The starting design was a 71-residue minibinder with four helices, set against a MarR family transcriptional regulator from Bacillales.

Target sequence: MLSEYRRIFNEINELFNENNMIYNQGAKKLDEYNLTVQQENMLLYIMGHQGVTVNEIAAKFSITKSAVSQVLAKLEERKLILRKNNPKDRRESFISLGEEGKKYADMIDEADEAFVRKYLSRIEIEDLKQVLQTMKKINGVIKESKELR

Starting binder sequence: LFFIFIRLYHHFKKDYGDNPSYEQLEKTVREAFGNGEDIQEQLEEAREELKRDGKLNYFFVLLFFTVLFYS

Computed backbone of the complex, before any changes:
């Protein structure tokens, strides 16, 4: 019982590893930004939470505002983000994508579209739906762990 | 969420190859997701799994941390 679960899990992971490698070759333009893991993940967080503040980022990542500011400075240097002052509280600024950040987002969309067009479009939609449902079940079990209050 | 995980795993494999250490995993997770208490607890559980099983499935572990962070 558990041994069969382990076997299936390993095979799924190996296939996902291979698929991820193929996807990332199609997304190779993103590597030209030479971002660290921290820089890229914070940029991706901002991309999904435009208008976020330094305080909110610090709270989410459980790091100091100074540490957040250091990463944001590097991203701002590359024009990947920009800051806008809160007109009602000058001590606060909102973080959003800058000009290069929007290009980064467009490259993600292009990589996603290319992967779907080249590979996923050749799979029956009902099979993709089944994969989606199974992934939702797994995600739900993970979220129910004691790490969620 | 999916794209975030794909990029995280890409960075991890690029930096550390096929035989990463626990310390390299820990560094990646802390760089990506910070130092929250839930992150710390799950890093400790991964260390115990490594001691018990002699190996970790780094793909699944990184996926798990990504889901945990964005949940």
């Amino acid at each position: 019982m558990l041994s069969e679960y382990r076997r299936i899990f390993n095979e799924i992971n190996e296939l996902f590893n291979e698929n991820n490698m193929i996807y990332n070759q199609g997304a190779k333009k993103l590597d030209e930004y030479n971002l660290t893991v921290q820089q890229e993940n914070m940029l991706l967080y901002i991309m999904g939470h435009q208008g976020v503040t330094v305080n909110e980022i610090a709270a989410k990542f459980s790091i100091t505002k100074s540490a957040v500011s250091q990463v944001l400075a590097k991203l701002e240097e590359r024009k990947l983000i920009l800051r806008k002052n809160n007109p009602k509280d000058r001590r606060e600024s909102f973080i959003s994508l800058g000009e290069e950040g929007k290009k980064y987002a467009d490259m993600i969309d292009e990589a996603d579209e290319a992967f779907v067009r080249k590979y996923l479009s050749r799979i029956e939609i009902e099979d993709l739906k089944q994969v989606l449902q199974t992934m939702k079940k797994i995600n739900g079990v993970i979220k129910e762990s004691k790490e969620l209050r | 969420l999916f794209f975030i995980f794909i990029r995280l795993y890409h960075h991890f494999k690029k930096d550390y190859g096929d035989n990463p250490s626990y310390e390299q995993l820990e560094k990646t997770v802390r760089e990506a997701f910070g130092n929250g208490e839930d992150i710390q607890e799950q890093l400790e559980e991964a260390r115990e799994e490594l001691k018990r099983d002699g190996k970790l499935n780094y793909f699944f572990v990184l996926l798990f941390f990504t889901v945990l962070f964005y949940s």

On the binder's first helix, F3 nestled among target Y23, L30, L44 and I108, while R7, H10 and H11 engaged an acidic patch formed by target D31 and E40. The second helix passed target N41, and the fourth laid nonpolar side chains against target F9, F16, Y45, F61 and I142. All structures and effects described here were computed, and none was confirmed by experiment. Each mutant was compared with its parent, the best design up to that point.

## Mutant 1: F5I and Q42I

Binder F5, in the first helix, grazed target N20, and Q42, in the third, had no stable partner. In the F5I/Q42I variant, predicted recognition of the target was intact. I5 rested against target F16, and neighboring contacts were both gained and lost, perhaps cancelling out. The parent was kept.

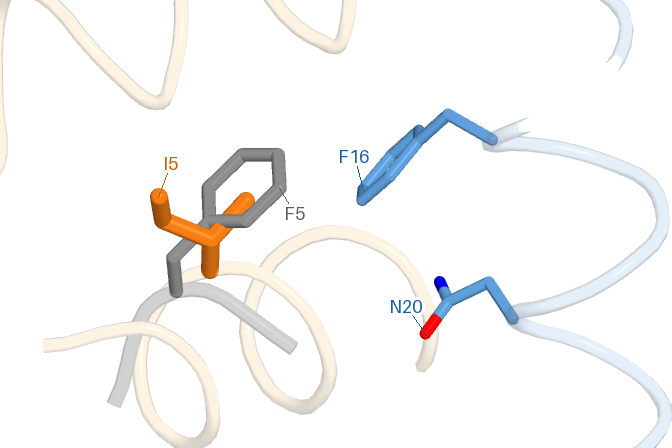
F5I beside target F16 and N20, with the old side chain gray, the new one orange and target residues blue. Here and below, any dashes link polar atoms that lie close in one sampled model; some don't hold up in repeat predictions, and the text doesn't count them.

## Mutant 2: H11S and F69Y

Binder H11 lay against target V37 and hydrogen-bonded to E40. Binder F69, in the fourth helix, leaned on target K60 and F61, with a backbone hydrogen bond to K60. These replacements, placed in the parent, seemed highly unfavorable to predicted binding and were dropped. The mutant could not be positioned reliably. Serine may be too short to reach target E40, though either replacement could have been responsible.

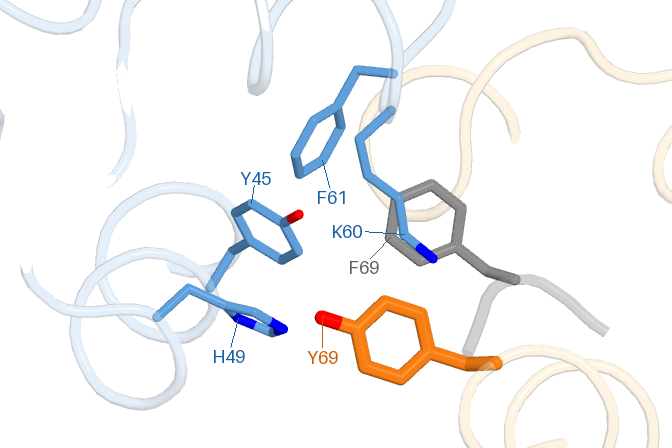
F69Y with target Y45, K60 and F61.

## Mutant 3: F33N and F69M

Binder F33, in the second helix, brushed target N41 and F61, while F69 sat against target K60 and F61. Computationally, the binder carrying F33N and F69M bound less well than the parent, which was retained. Its placement was uncertain, but removing both aromatic rings may have loosened the packing around target F61.

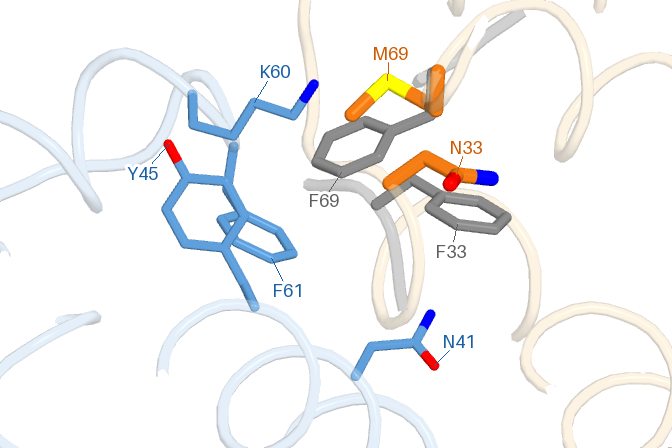
F69M and F33N with target N41, Y45, K60 and F61.

## Mutant 4: E45A

Binder E45, in the third helix, made no lasting contact with the target. With E45A, the binder was predicted to bind about as strongly as the parent. Alanine found no partner either, suggesting that the acidic side chain contributed little in this design. The replacement was not kept.

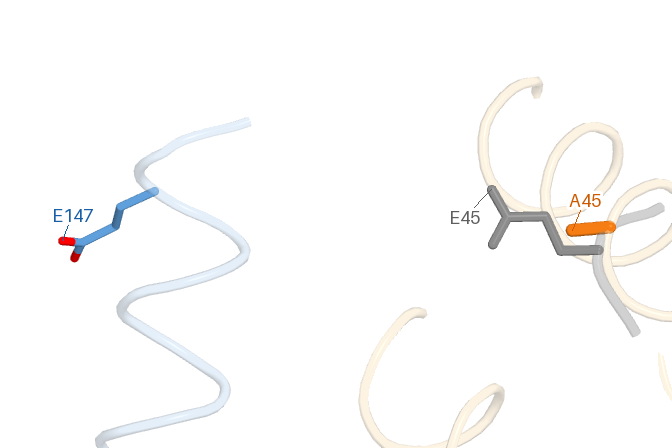
E45A with target E147.

## Mutant 5: E31Y

Binder E31, in the second helix, lightly touched target V37 and Q38. In the E31Y variant, modelled recognition of the target was poorer, so glutamate stayed. No dependable arrangement emerged, leaving it a conjecture that the bulky ring fitted badly there.

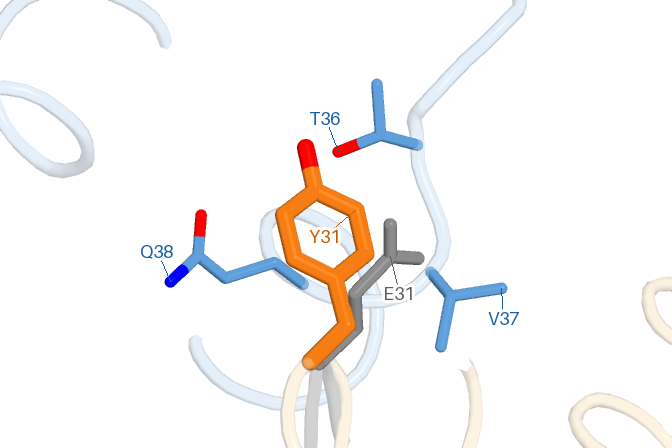
E31Y with target T36, V37 and Q38.

## Mutant 6: S71Q

S71, the binder's C-terminal residue, rested on target K143. Placed in the parent, S71Q seemed inconsequential for predicted binding and was not adopted. Glutamine made no persistent contact, so the original touch at this chain end was probably worth little.

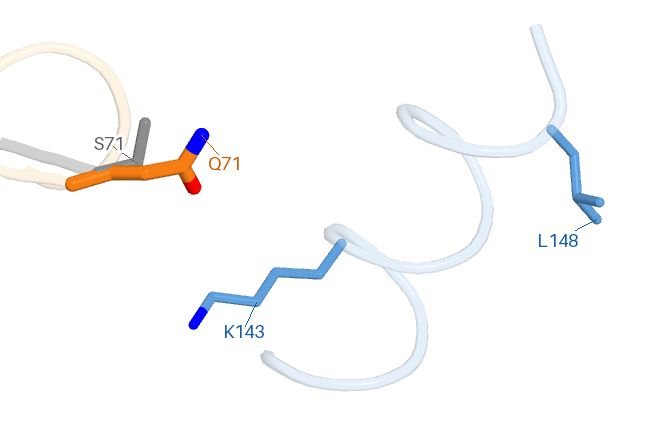
S71Q with target K143 and L148.

## Mutant 7: I4Y and F69Y

Binder I4, in the first helix, met target L44, and F69 met target K60 and F61. Computationally, the binder carrying both tyrosines compared unfavorably with the parent and was set aside. It had no trustworthy placement. F69Y had also appeared in mutant 2, casting suspicion on its added hydroxyl, although the bulk of Y4 could have mattered too.

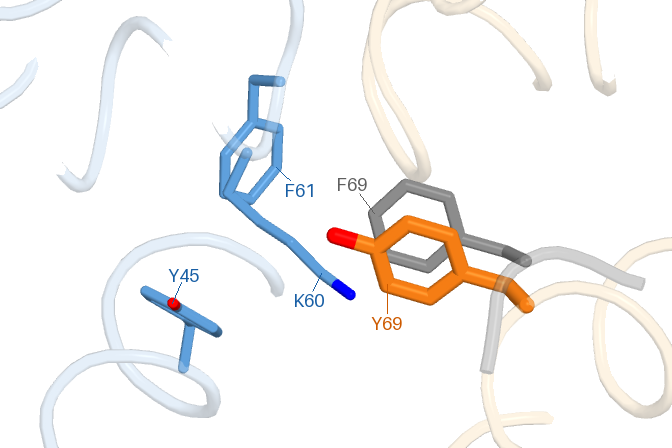
F69Y with target Y45, K60 and F61.

## Mutant 8: I4H and F60P

Binder I4 touched target L44, while F60, in the fourth helix, touched target F9. With I4H and F60P, binding was expected to be about as strong as in the parent, which remained in place. H4 still reached target L44, but P60 lost target F9, and binder Y70 slipped off target Y45. The contacts do not explain why these losses cost so little.

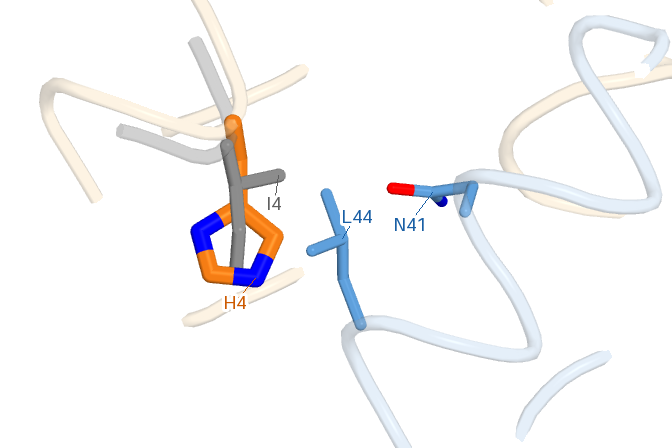
I4H with target N41 and L44.

## Mutant 9: I4M and H11S

Binder I4 sat against target L44, and H11 engaged target V37 and E40. In the I4M/H11S variant, predicted recognition was poorer, and neither replacement was kept. The binding geometry was unclear. Because position 4 had accepted histidine, the loss of H11 and its hydrogen bond seemed the likelier cause.

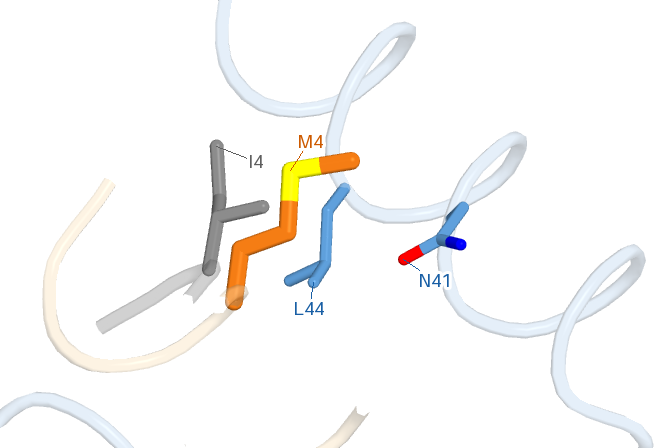
I4M with target N41 and L44.

## Mutant 10: L63Y

Binder L63, in the fourth helix, had no consistent contact with the target. Introduced into the parent, L63Y appeared favorable to predicted binding, and this mutant became the new parent. Y63 settled against target M135, N139 and I142 and hydrogen-bonded to N139, while binder F69 gained contact with target Y45. Tyrosine probably suited this mixed surface by offering a ring to the nonpolar residues and a hydroxyl to the asparagine.

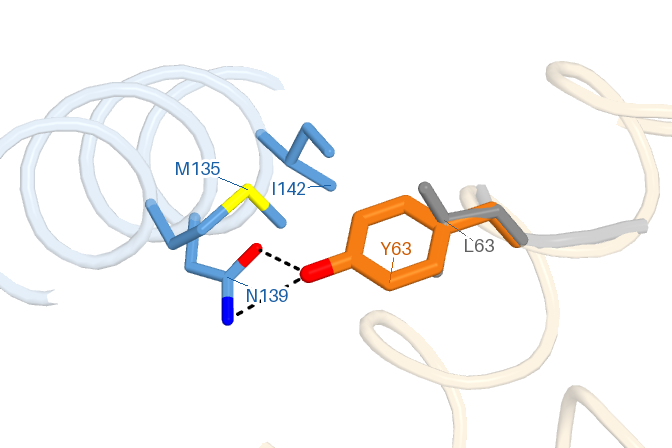
L63Y with target M135, N139 and I142.

## Mutant 11: A32Y

Binder A32, in the second helix, was tucked against target N41. Computationally, the binder carrying A32Y bound far less well than the parent and was discarded. It could not be placed with confidence. A large ring likely had no room where a methyl group had allowed the helices to approach closely.

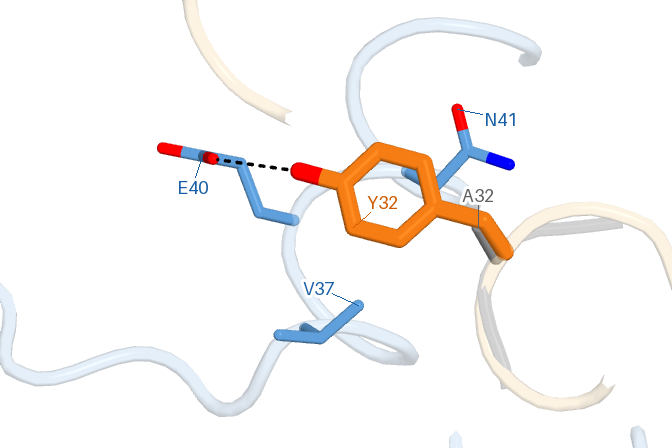
A32Y with target V37, E40 and N41.

## Mutant 12: Y9S and N35V

Binder Y9, in the first helix, lay on target N17, and the loop residue N35 shared a backbone hydrogen bond with target F61. With Y9S and N35V, the binder was predicted to bind more weakly than the parent, which was retained. S9 hydrogen-bonded to target N20, but V35 only skimmed target F61 and S62. Despite new hydrogen bonds elsewhere, packing against target N41 and Y45 was lost. Branched valine may have disfavored the loop's shape, though its effect was not isolated.

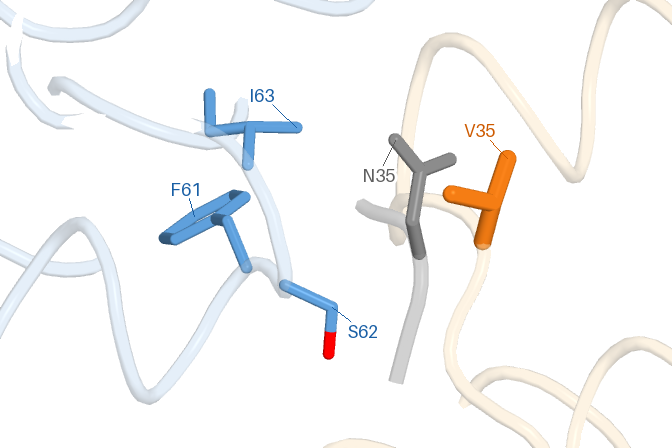
N35V with target F61, S62 and I63.

## Mutant 13: G36L and N57L

Both binder positions lay in loops, G36 grazing target F61 and S62 and N57 resting on target F9. In the G36L/N57L variant, computed recognition was much poorer, and the pair was dropped. L36 had no stable partner, while L57 touched target F9 and N10. Contacts shifted elsewhere, with binder D53 gaining a salt bridge to target R6 and binder D38 losing one to target K146. Glycine and asparagine adopt turn geometries that leucine resists, so either loop may have been strained.

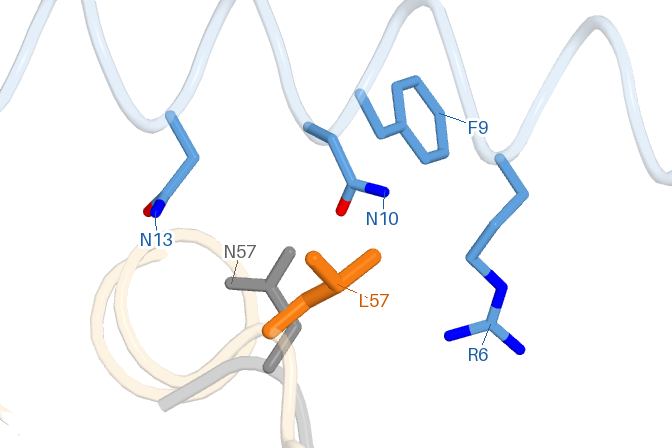
N57L with target R6, F9, N10 and N13.

## Mutant 14: N35Q and F60D

Binder N35 bonded through its backbone to target F61, and F60 leaned on target F9. Placed in the parent, N35Q and F60D seemed very unfavorable to modelled binding and were not kept. No reliable placement emerged. Since the F60 ring had been dispensable in mutant 8, a charge beside nonpolar target F9 or a disturbed loop at binder position 35 offered a more plausible explanation.

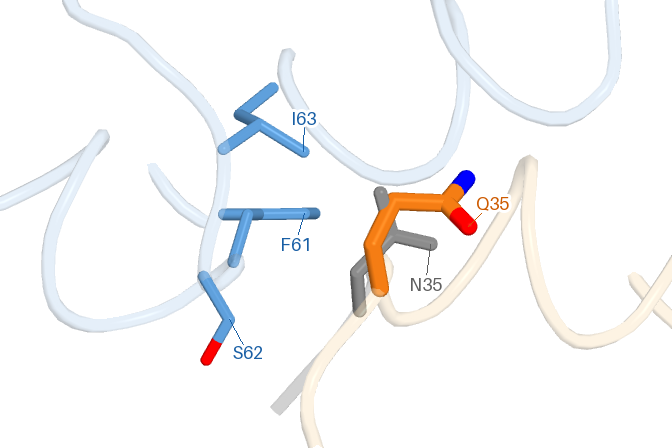
N35Q with target F61, S62 and I63.

## Mutant 15: E31S and F69Y

In this parent, binder E31 lay against target V37 and Q38, and F69 against target Y45, K60 and F61. Computationally, the binder carrying E31S and F69Y bound less favorably, so the parent stood. S31 preserved its position's contacts, whereas Y69 kept only the backbone hydrogen bond to target K60. The lost ring packing pointed toward F69Y, in line with mutants 2 and 7, although it was never tested alone.

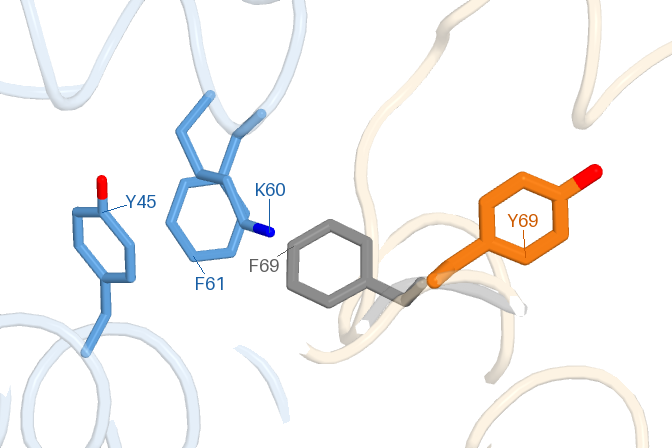
F69Y with target Y45, K60 and F61.

## Mutant 16: E31D and F64E

Binder E31 contacted target V37 and Q38, and F64, in the fourth helix, contacted target I142. With E31D and F64E, the binder was predicted to bind more strongly than the parent, and both replacements were carried forward. Binder D31 kept the same partners, E64 only brushed target I142, and binder R7 lost its hydrogen bond to target N24. These contacts do not account for the gain. Added negative charge might have complemented target K143 and K146, but neither replacement can be credited alone.

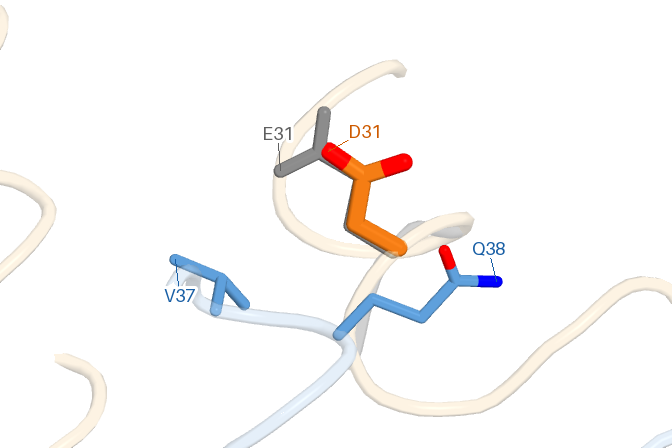
E31D with target V37 and Q38.

## Mutant 17: E45D

Binder E45 now lay against target R149 and formed a salt bridge with it. In the E45D variant, predicted recognition was essentially unchanged, and the parent was kept. D45 preserved both interactions, suggesting that the shorter acid could still reach the flexible arginine.

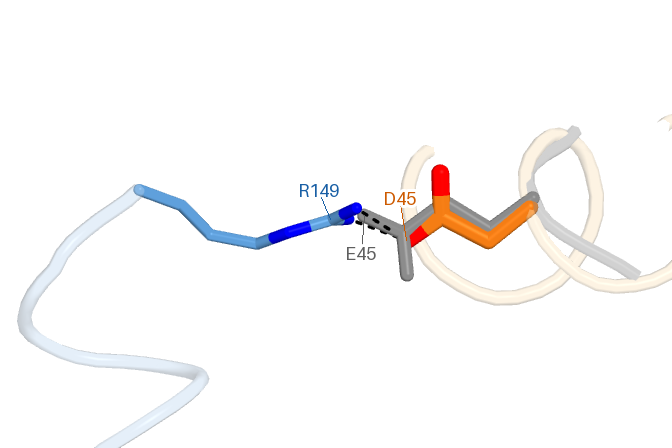
E45D with target R149.

## Mutant 18: I4P and L8V

In the binder's first helix, I4 rested on target L44, and L8 made only glancing contact with target V37 and N41. Placed in the parent, I4P and L8V seemed favorable to predicted binding, and both were adopted. P4 still met target L44, and V8 sat against target V37. Binder L1 gained target Y23 and F115, and R7 regained its hydrogen bond to target N24, though binder H11 and D31 lost some packing. Proline is often tolerated in a helix's first turn, and the smaller side chains together may have let this helix reseat.

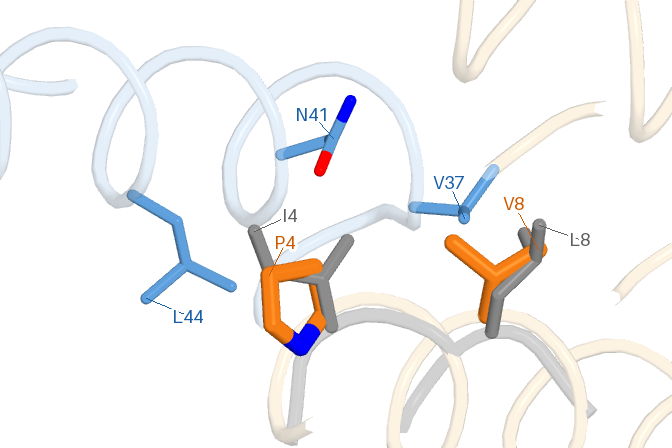
I4P and L8V with target V37, N41 and L44.

## The resulting design

Mutant 18 was the best overall. It carried I4P, L8V, E31D, L63Y and F64E, its interface was modelled with confidence, and its predicted binding was far better than that of the starting design.

Final binder sequence: LFFPFIRVYHHFKKDYGDNPSYEQLEKTVRDAFGNGEDIQEQLEEAREELKRDGKLNYFFVLYEFTVLFYS

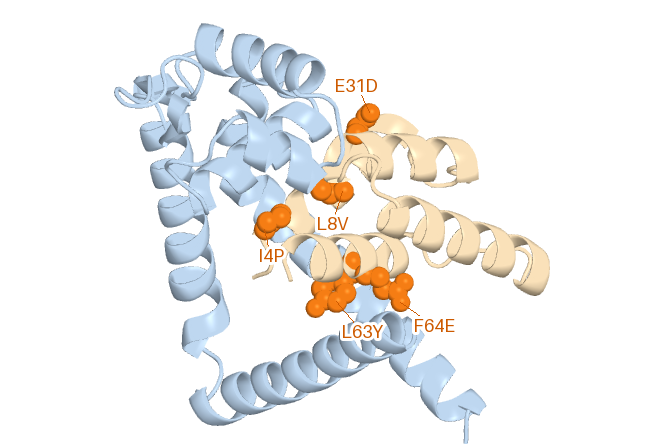
The final complex, with the target pale blue, the binder pale orange and side chains that differ from the start as orange spheres.

## What this target wants from a binder

The predictions favor a first helix that combines nonpolar packing with polar partners for the target's acids. Binder F3 filled the patch around target Y23 and L44, R7 formed salt bridges to target D31 and E40, and H10 and H11 added hydrogen bonds. Of these, only H11 was varied, and both mutants with serine there fared worse. Compact residues at binder positions 4 and 8 were favored as a pair.

On the fourth helix, the clearest preference is for tyrosine at 63, facing target M135, N139 and I142. Phenylalanine also appears preferred at 69, beside target K60 and F61, since every mutant that replaced it lost ground, though always with another replacement present. Glutamate at binder position 64 was favored together with aspartate at 31, and either acid served at 45, opposite target R149.

The predictions argue against bulky rings at binder position 31 and especially 32. More tentatively, because the evidence came from paired replacements, they favor preserving binder loop residues N35, G36 and N57 and keeping negative charge away from position 60, beside target F9.